Editing a helical minibinder against shikimate kinase

The binder covers a surface of shikimate kinase from Planctomycetota where helices and loops meet. It offers an acidic stretch beside an exposed phenylalanine, a glycine-rich loop flanked by arginines, and a loop presenting proline and leucine. The binder's third helix makes most of the contacts, supported by its first.

Target sequence: MNIVLIGFRGTGKSTVGKLLSKRLERDFIDSDQYIESITGKTIKSIFEDDGEEGFRKIEADTIAELSKVDNKVISAGGGVVLKEENVRNLKEKGFLVLLEATPEIIYKRISQDEKTTQQRPSLTDKTPLDEIRHLIAIREHAYSNAADYTINTSYVSCEDIVNEIITVENKQSN

Starting binder: SKEKEYKFKKAFDVYKEVRDYYIENGFGYVPDSIKKKLKEVFKEYMDGDEELLNEFVKLLNLYEYYLYKLESN

Predicted structure:
């Protein structure tokens, strides 16, 4: 069975996924890194050339391929759950764990990675925090329908999150 | 210019309403066929200026990438 981490950027998917991979001795796969590897293009250039629909088609094909693996830890891109096809494919061999955090914590973590939040496109007058709140609100249904289990990462250590995931997965195997 | 930014804001508000509809209805994004129809609406807001329309569409692609960065690894 695969463990599939879903959720927003800044909820700890990569950090938690890598720790899980070590603890369970399972390979770690990041779906977005995999897309860049197989296309030879950055995701930014895919959006620039082909737009969001072009990216989502490549993403869906990638998820269909990755869903056939077994005994892996998979970090899925934040928008993967928006297509029911992707969720159906991942659930065939996977246990989907949603990682959540408050919008404020997500924003703080994202800001530390990018060093600037000022370079949002001039089209929007929303702050990055307001965009995050909006995205969380409109994606809530898709995340909730996709998740087999949900963990709030806002105030919990990565080790405790990993321990909880391992505990819950062991119960599924019983 | 302020006139250009006003036109872009009006077109963007239409785009956001359509995008929110498609996301709420399980599509996850605005399909290319719908984007093509929206381009005709945007062209009207740009008073038929193709260069201005192309500039706006490039900004939309960057906005979609910006949202992707907020939510993806």
């Amino acid at each position: 069975m695969n463990i599939v981490l879903i959720g927003f950027r800044g909820t700890g998917k990569s950090t938690v996924g890598k720790l899980l991979s070590k603890r369970l001795e399972r390979d770690f796969i990041d779906s977005d890194q995999y897309i860049e590897s197989i296309t030879g293009k950055t995701i930014k250039s895919i959006f620039e050339d082909d737009g969001e629909e072009g990216f989502r088609k490549i993403e869906a094909d990638t998820i269909a391929e990755l869903s056939k693996v077994d005994n892996k830890v998979i970090s899925a891109g934040g928008g993967v759950v928006l297509k029911e096809e992707n969720v159906r494919n991942l659930k065939e061999k996977g246990f989907l764990v949603l990682l959540e955090a408050t919008p404020e914590i997500i924003y703080k973590r994202i800001s530390q990675d990018e060093k600037t939040t000022q370079q949002r496109p001039s089209l929007t007058d929303k702050t990055p925090l307001d965009e995050i709140r909006h995205l969380i609100a409109i994606r809530e249904h898709a995340y909730s329908n996709a998740a087999d289990y949900t963990i709030n990462t806002s105030y919990v250590s990565c080790e405790d999150i990993v321990n909880e995931i391992i505990t819950v997965e062991n119960k599924q195997s019983n | 210019s302020k006139e250009k930014e006003y036109k872009f804001k009006k077109a963007f508000d239409v785009y956001k309403e359509v995008r929110d509809y498609y996301i709420e209805n399980g599509f996850g994004y605005v399909p290319d066929s719908i984007k093509k129809k929206l381009k005709e609406v945007f062209k009207e807001y740009m008073d038929g200026d193709e260069e201005l329309l192309n500039e706006f569409v490039k900004l939309l692609n960057l906005y979609e990438y910006y949202l992707y960065k907020l939510e993806s690894n």

All structures and binding effects described here come from a prediction model, with no laboratory measurement behind them. Each variant is compared with the baseline, the best design so far, and every edit is in the binder.

The variant p.Asp20Glu, in the first helix, ranks better. Both side chains hydrogen bond to target His134, and the longer glutamate may reach it more comfortably. Shifts elsewhere could also contribute, as binder Leu62 gains contact with target Lys44 and binder Tyr68 with target Arg56. The edit enters the baseline.

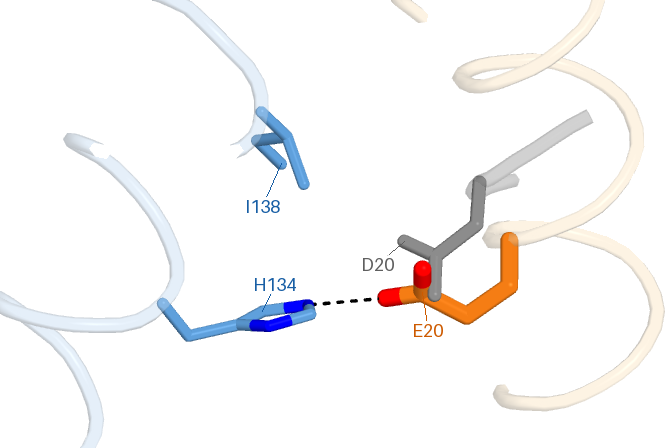
The p.Asp20Glu edit near target His134 and Ile138, with the old side chain gray, the new one orange and target residues blue. These views use one predicted model apiece and draw its polar contacts as dashes; the text goes by what most predictions agree on, which may be fewer bonds.

With p.Glu20Asn + p.Asn61Phe + p.Ser72Thr + p.Asn73Trp, predicted binding is much weaker. Asn20 keeps the bond to target His134. In the third helix, Phe61 lies against target Asp50 and Gly51 but cannot reproduce asparagine's hydrogen bonds to the backbone of target Phe47 and Glu48. Thr72 loses serine's bonds to target Asp32 and Gly78, and the terminal Trp73 leaves target Asp30 for Arg9. Lost polar anchors are a plausible cause, though no single edit can be blamed. The baseline stays.

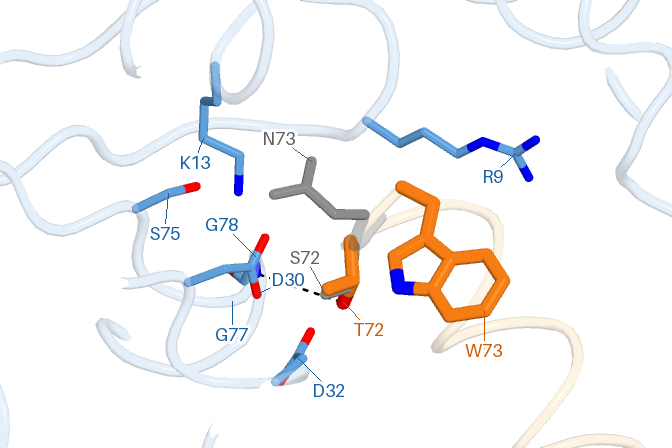
The p.Asn73Trp and p.Ser72Thr edits among target Arg9, Lys13, Asp30, Asp32 and Gly78.

The pair p.Asp32Asn + p.Lys69Glu ranks about the same. In the second helix, Asn32 removes a negative charge beside target Glu53 and adds a hydrogen bond to the backbone of target Asp50. In the third, Glu69 replaces repulsion from target Arg9 with a salt bridge. Both look favorable, so the contacts leave the flat result unexplained. The pair is not adopted here.

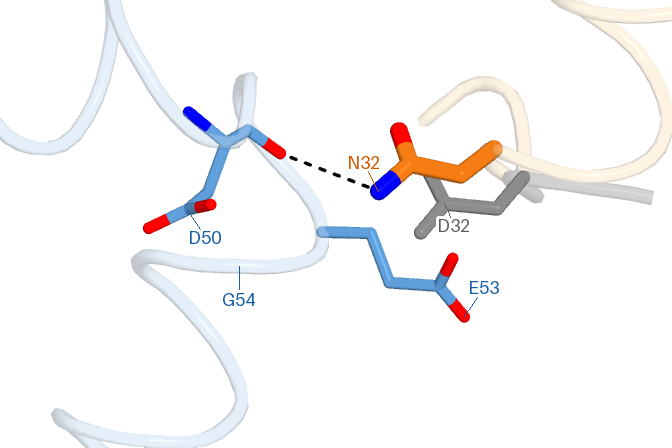
The p.Asp32Asn edit beside target Asp50, Glu53 and Gly54.

Predicted binding is essentially unchanged by p.Asn61Ala. Alanine gives up the hydrogen bonds to the backbone of target Phe47 and Glu48, and binder Glu64 loses its hold on target Glu52. This baseline apparently tolerates those losses, but with no gain it keeps asparagine.

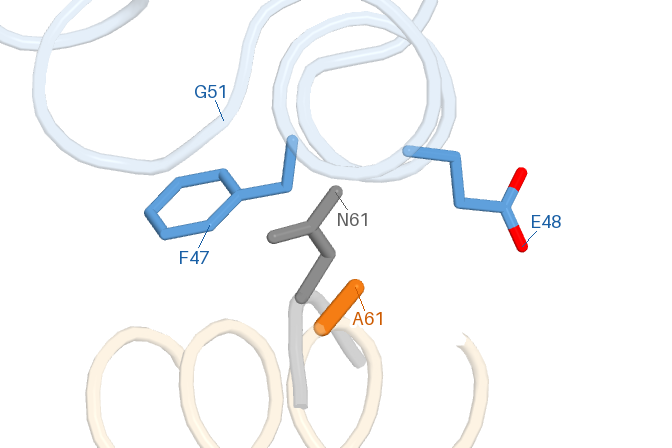
The p.Asn61Ala edit next to target Phe47, Glu48 and Gly51.

The combination p.Phe8Leu + p.Asp32Asn + p.Leu59Phe + p.Lys69Glu is a better predicted binder. Position 8, in the first helix, only grazes target Leu123 before and after, while Phe59, in the third, sets a larger hydrophobic surface against that leucine. Asn32 again bonds to target Asp50, and Glu69 keeps a backbone bond to target Arg9, this time without the salt bridge. Since those two edits were neutral as a pair, the gain probably involves position 8, position 59 or both. All four are carried forward.

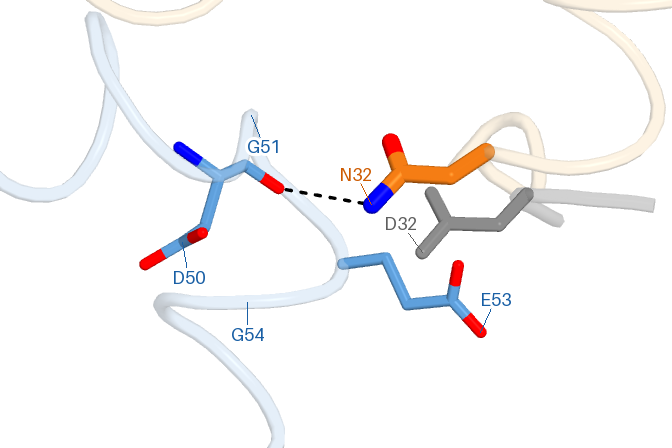
The p.Asp32Asn edit with target Asp50, Gly51, Glu53 and Gly54.

In the third helix, p.Tyr66Gln + p.Glu69Arg + p.Leu70Tyr + p.Glu71Leu ranks far worse. Gln66 gains a bond to the backbone of target Gln119, but Arg69 puts positive charge back beside target Arg9. Tyr70 turns from target Glu131 and Leu135 toward Thr116 and Arg120, and Leu71 cannot form glutamate's salt bridge with target Arg139. A poorer charge match to the arginines may be responsible, although the edits are not separated. None is kept.

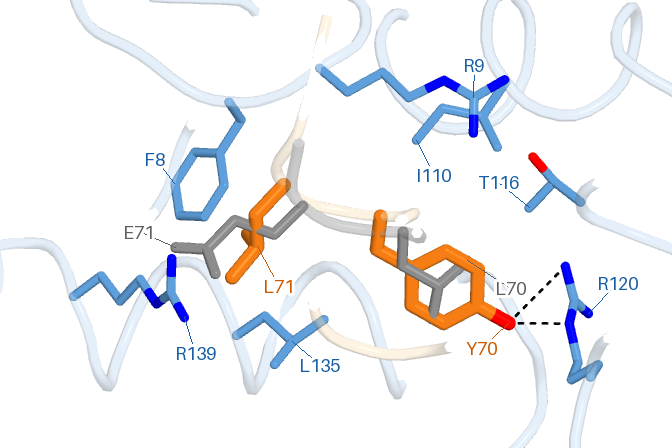
The p.Glu71Leu and p.Leu70Tyr edits among target Phe8, Arg9, Thr116, Arg120, Leu135 and Arg139.

For p.Val18Ala + p.Leu60Val, the ranking hardly moves. These positions, in the first and third helices, make no lasting contact with the target in either form, which may be why smaller side chains are tolerated. The baseline is unchanged.

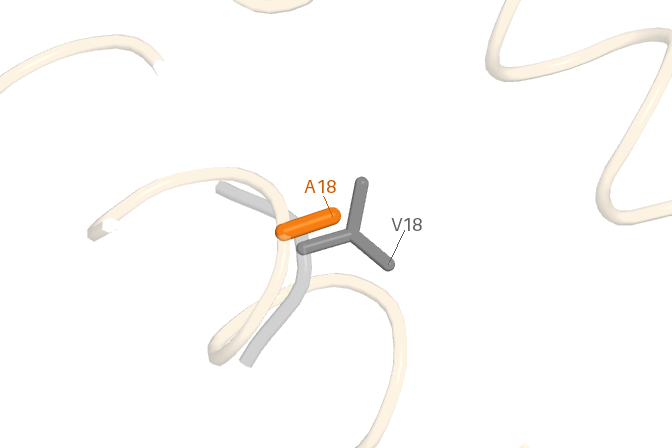
The p.Val18Ala edit, with no target residue near enough to be drawn.

The variant p.Leu62Phe is predicted to bind about as well as the baseline. This third-helix position trades contact with target Glu48 for contact with target Pro121, while binder Glu71 packs less against target Arg139. An aromatic ring suits proline, but the exchange seems to bring no net benefit, and leucine stays.

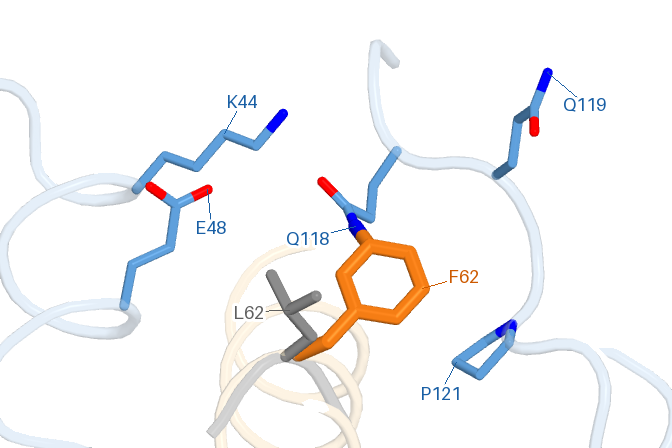
The p.Leu62Phe edit amid target Lys44, Glu48, Gln118, Gln119 and Pro121.

With p.Tyr29Gln, the design is expected to be a much weaker binder. Tyrosine, in the loop after the first helix, lies across target Glu52, Glu53 and Arg56, whereas glutamine retains only Arg56. Binder Asn32 also loses its bond to target Asp50. The broad ring probably seats this region against the target's long side chains, and it is retained.

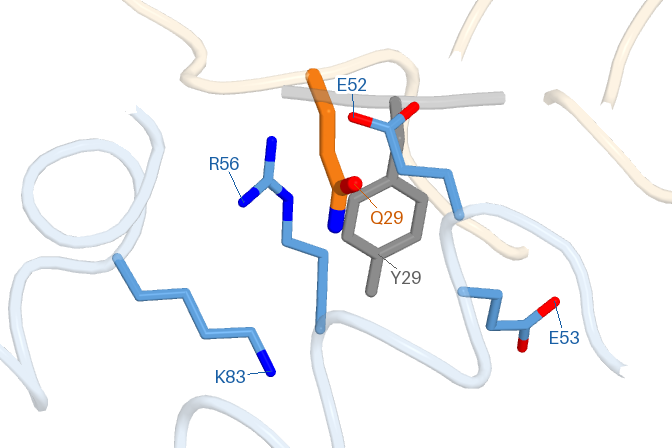
The p.Tyr29Gln edit by target Glu52, Glu53, Arg56 and Lys83.

Predicted binding is stronger with p.Lys16Leu + p.Lys36Glu. Leu16, in the first helix, gives up lysine's salt bridge to target Asp125, and position 36, in the second, has no persistent target contact either way. These contacts do not explain the gain. It may be indirect: binder Tyr63 gains a hydrogen bond to target Glu131, and binder Tyr65 and Tyr66 meet target Gln118 and Gln119, respectively. Both edits join the baseline.

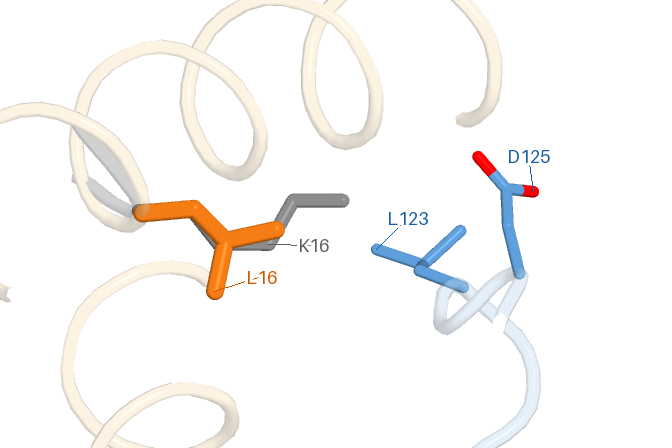
The p.Lys16Leu edit near target Leu123 and Asp125.

The pair p.Arg19Val + p.Tyr63Phe makes a far poorer predicted binder. Valine in the first helix loses arginine's salt bridge to target Glu52, though it also removes a positive charge near target Arg139. Phe63, lacking a hydroxyl, loses the bond to target Glu131 and shifts from target Thr124 to Pro121. Binder Lys9 also lets go of target Leu123 and Asp125. Either edit could drive the drop, and both are discarded.

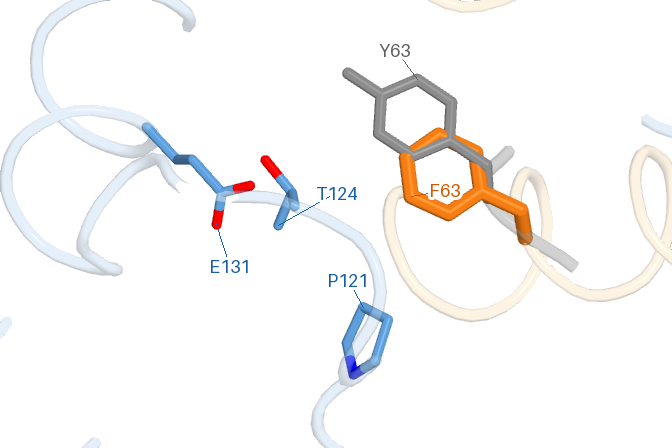
The p.Tyr63Phe edit with target Pro121, Thr124 and Glu131.

The single edit p.Asn61Ser ranks far worse. Serine keeps none of asparagine's contacts with target Phe47, Glu48 and Gly51, while binder Asn32 and Glu64 lose their bonds to the nearby target backbone. Yet alanine also lost the Phe47 and Glu48 bonds at no evident cost. The difference may lie in the changed baseline or in serine's weaker preference for helices. Asn61 remains.

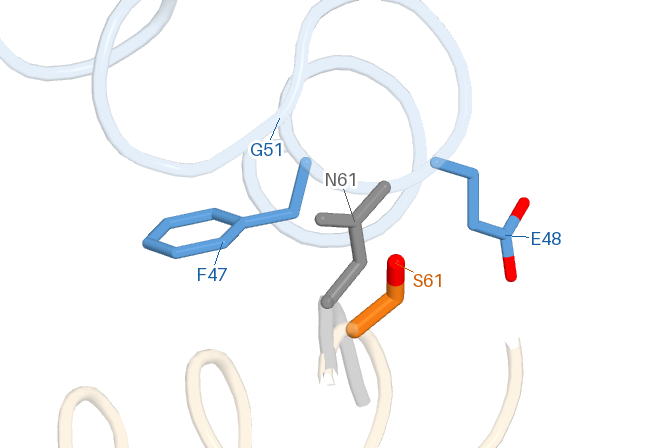
The p.Asn61Ser edit beside target Phe47, Glu48 and Gly51.

The variant p.Lys9Ala + p.Tyr65Phe is predicted to bind worse. Ala9, in the first helix, loses the salt bridge to target Asp125 and most contact with target Leu123. Phe65 preserves tyrosine's packing against target Ile43, Lys44, Phe47 and Gln118. That makes the lysine the likelier source of the loss, although it is not tested alone. Neither edit is kept.

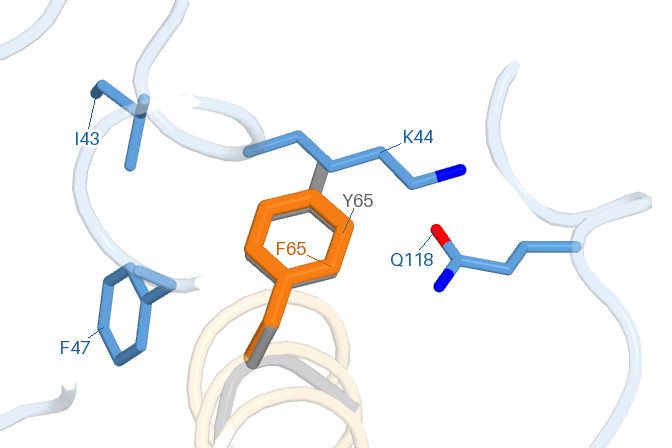
The p.Tyr65Phe edit against target Ile43, Lys44, Phe47 and Gln118.

Predicted binding becomes much weaker with p.Glu64Gly. Despite the like charge, glutamate rests against target Glu52 and bonds to its backbone, and it also covers target Phe47. Glycine scarcely reaches either and may loosen the third helix as well. The baseline keeps Glu64.

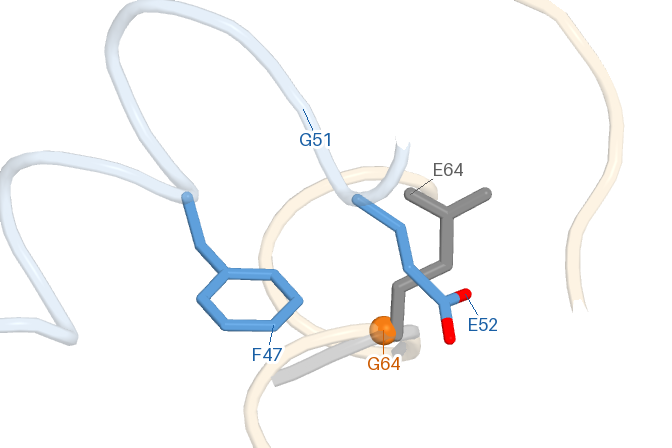
The p.Glu64Gly edit near target Phe47, Gly51 and Glu52.

At the binder's C-terminal end, p.Glu71Asp + p.Asn73Asp ranks far worse. Asp71 retains the salt bridge to target Arg139 but loses the backbone-to-backbone bond with target Arg9. Asp73 also leaves Arg9, moving to target Lys13 and Ser14. Binder Ser72 picks up a bond to Arg9, suggesting that the tail has slipped and that charge alone is insufficient. The baseline stands.

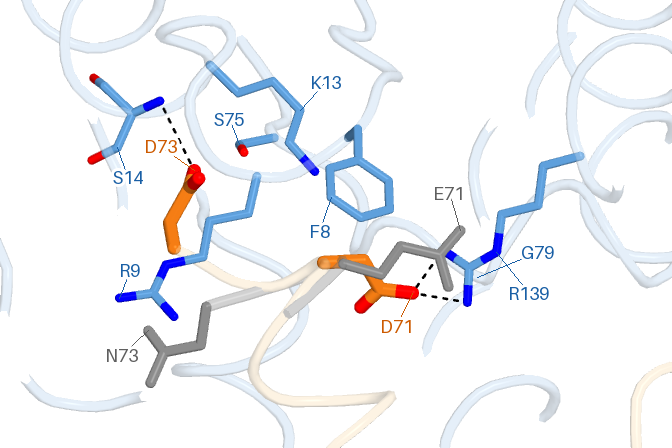
The p.Glu71Asp and p.Asn73Asp edits among target Phe8, Arg9, Lys13, Ser14 and Arg139.

The best design overall carries p.Phe8Leu + p.Lys16Leu + p.Asp20Glu + p.Asp32Asn + p.Lys36Glu + p.Leu59Phe + p.Lys69Glu. It ranks far better than the start, and its interface is predicted with confidence.

Final binder: SKEKEYKLKKAFDVYLEVREYYIENGFGYVPNSIKEKLKEVFKEYMDGDEELLNEFVKFLNLYEYYLYELESN

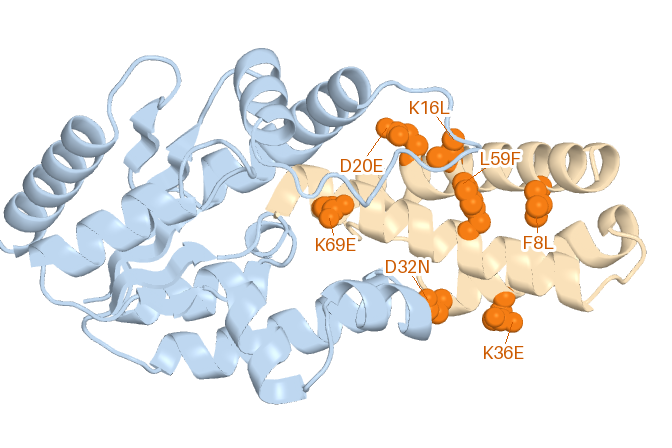
The whole final complex, with the target pale blue, the binder pale orange and side chains that differ from the start as orange spheres.

For this target, the predictions favor a binder that grips the acidic stretch with a broad ring at position 29, glutamate at 64 and, in the final setting, asparagine at 61. Glutamate is also preferred to aspartate at 20, facing target His134. Combined edits give less certain support to binder Lys9, Arg19 and Tyr63, which meet target Asp125, Glu52 and Glu131, and to binder Glu71, which spans target Arg139 and the Arg9 backbone.

Hydrophobic packing in the model comes from binder Phe12 and Phe59 on target Leu123, and binder Tyr65 and Tyr68 on target Ile43 and Phe47, although none is tested alone. Binder positions 18, 60 and 62 tolerate the substitutions tried. The predictions argue against glutamine at 29, serine at 61 and glycine at 64, and against combinations that strip the polar contacts from the binder's tail.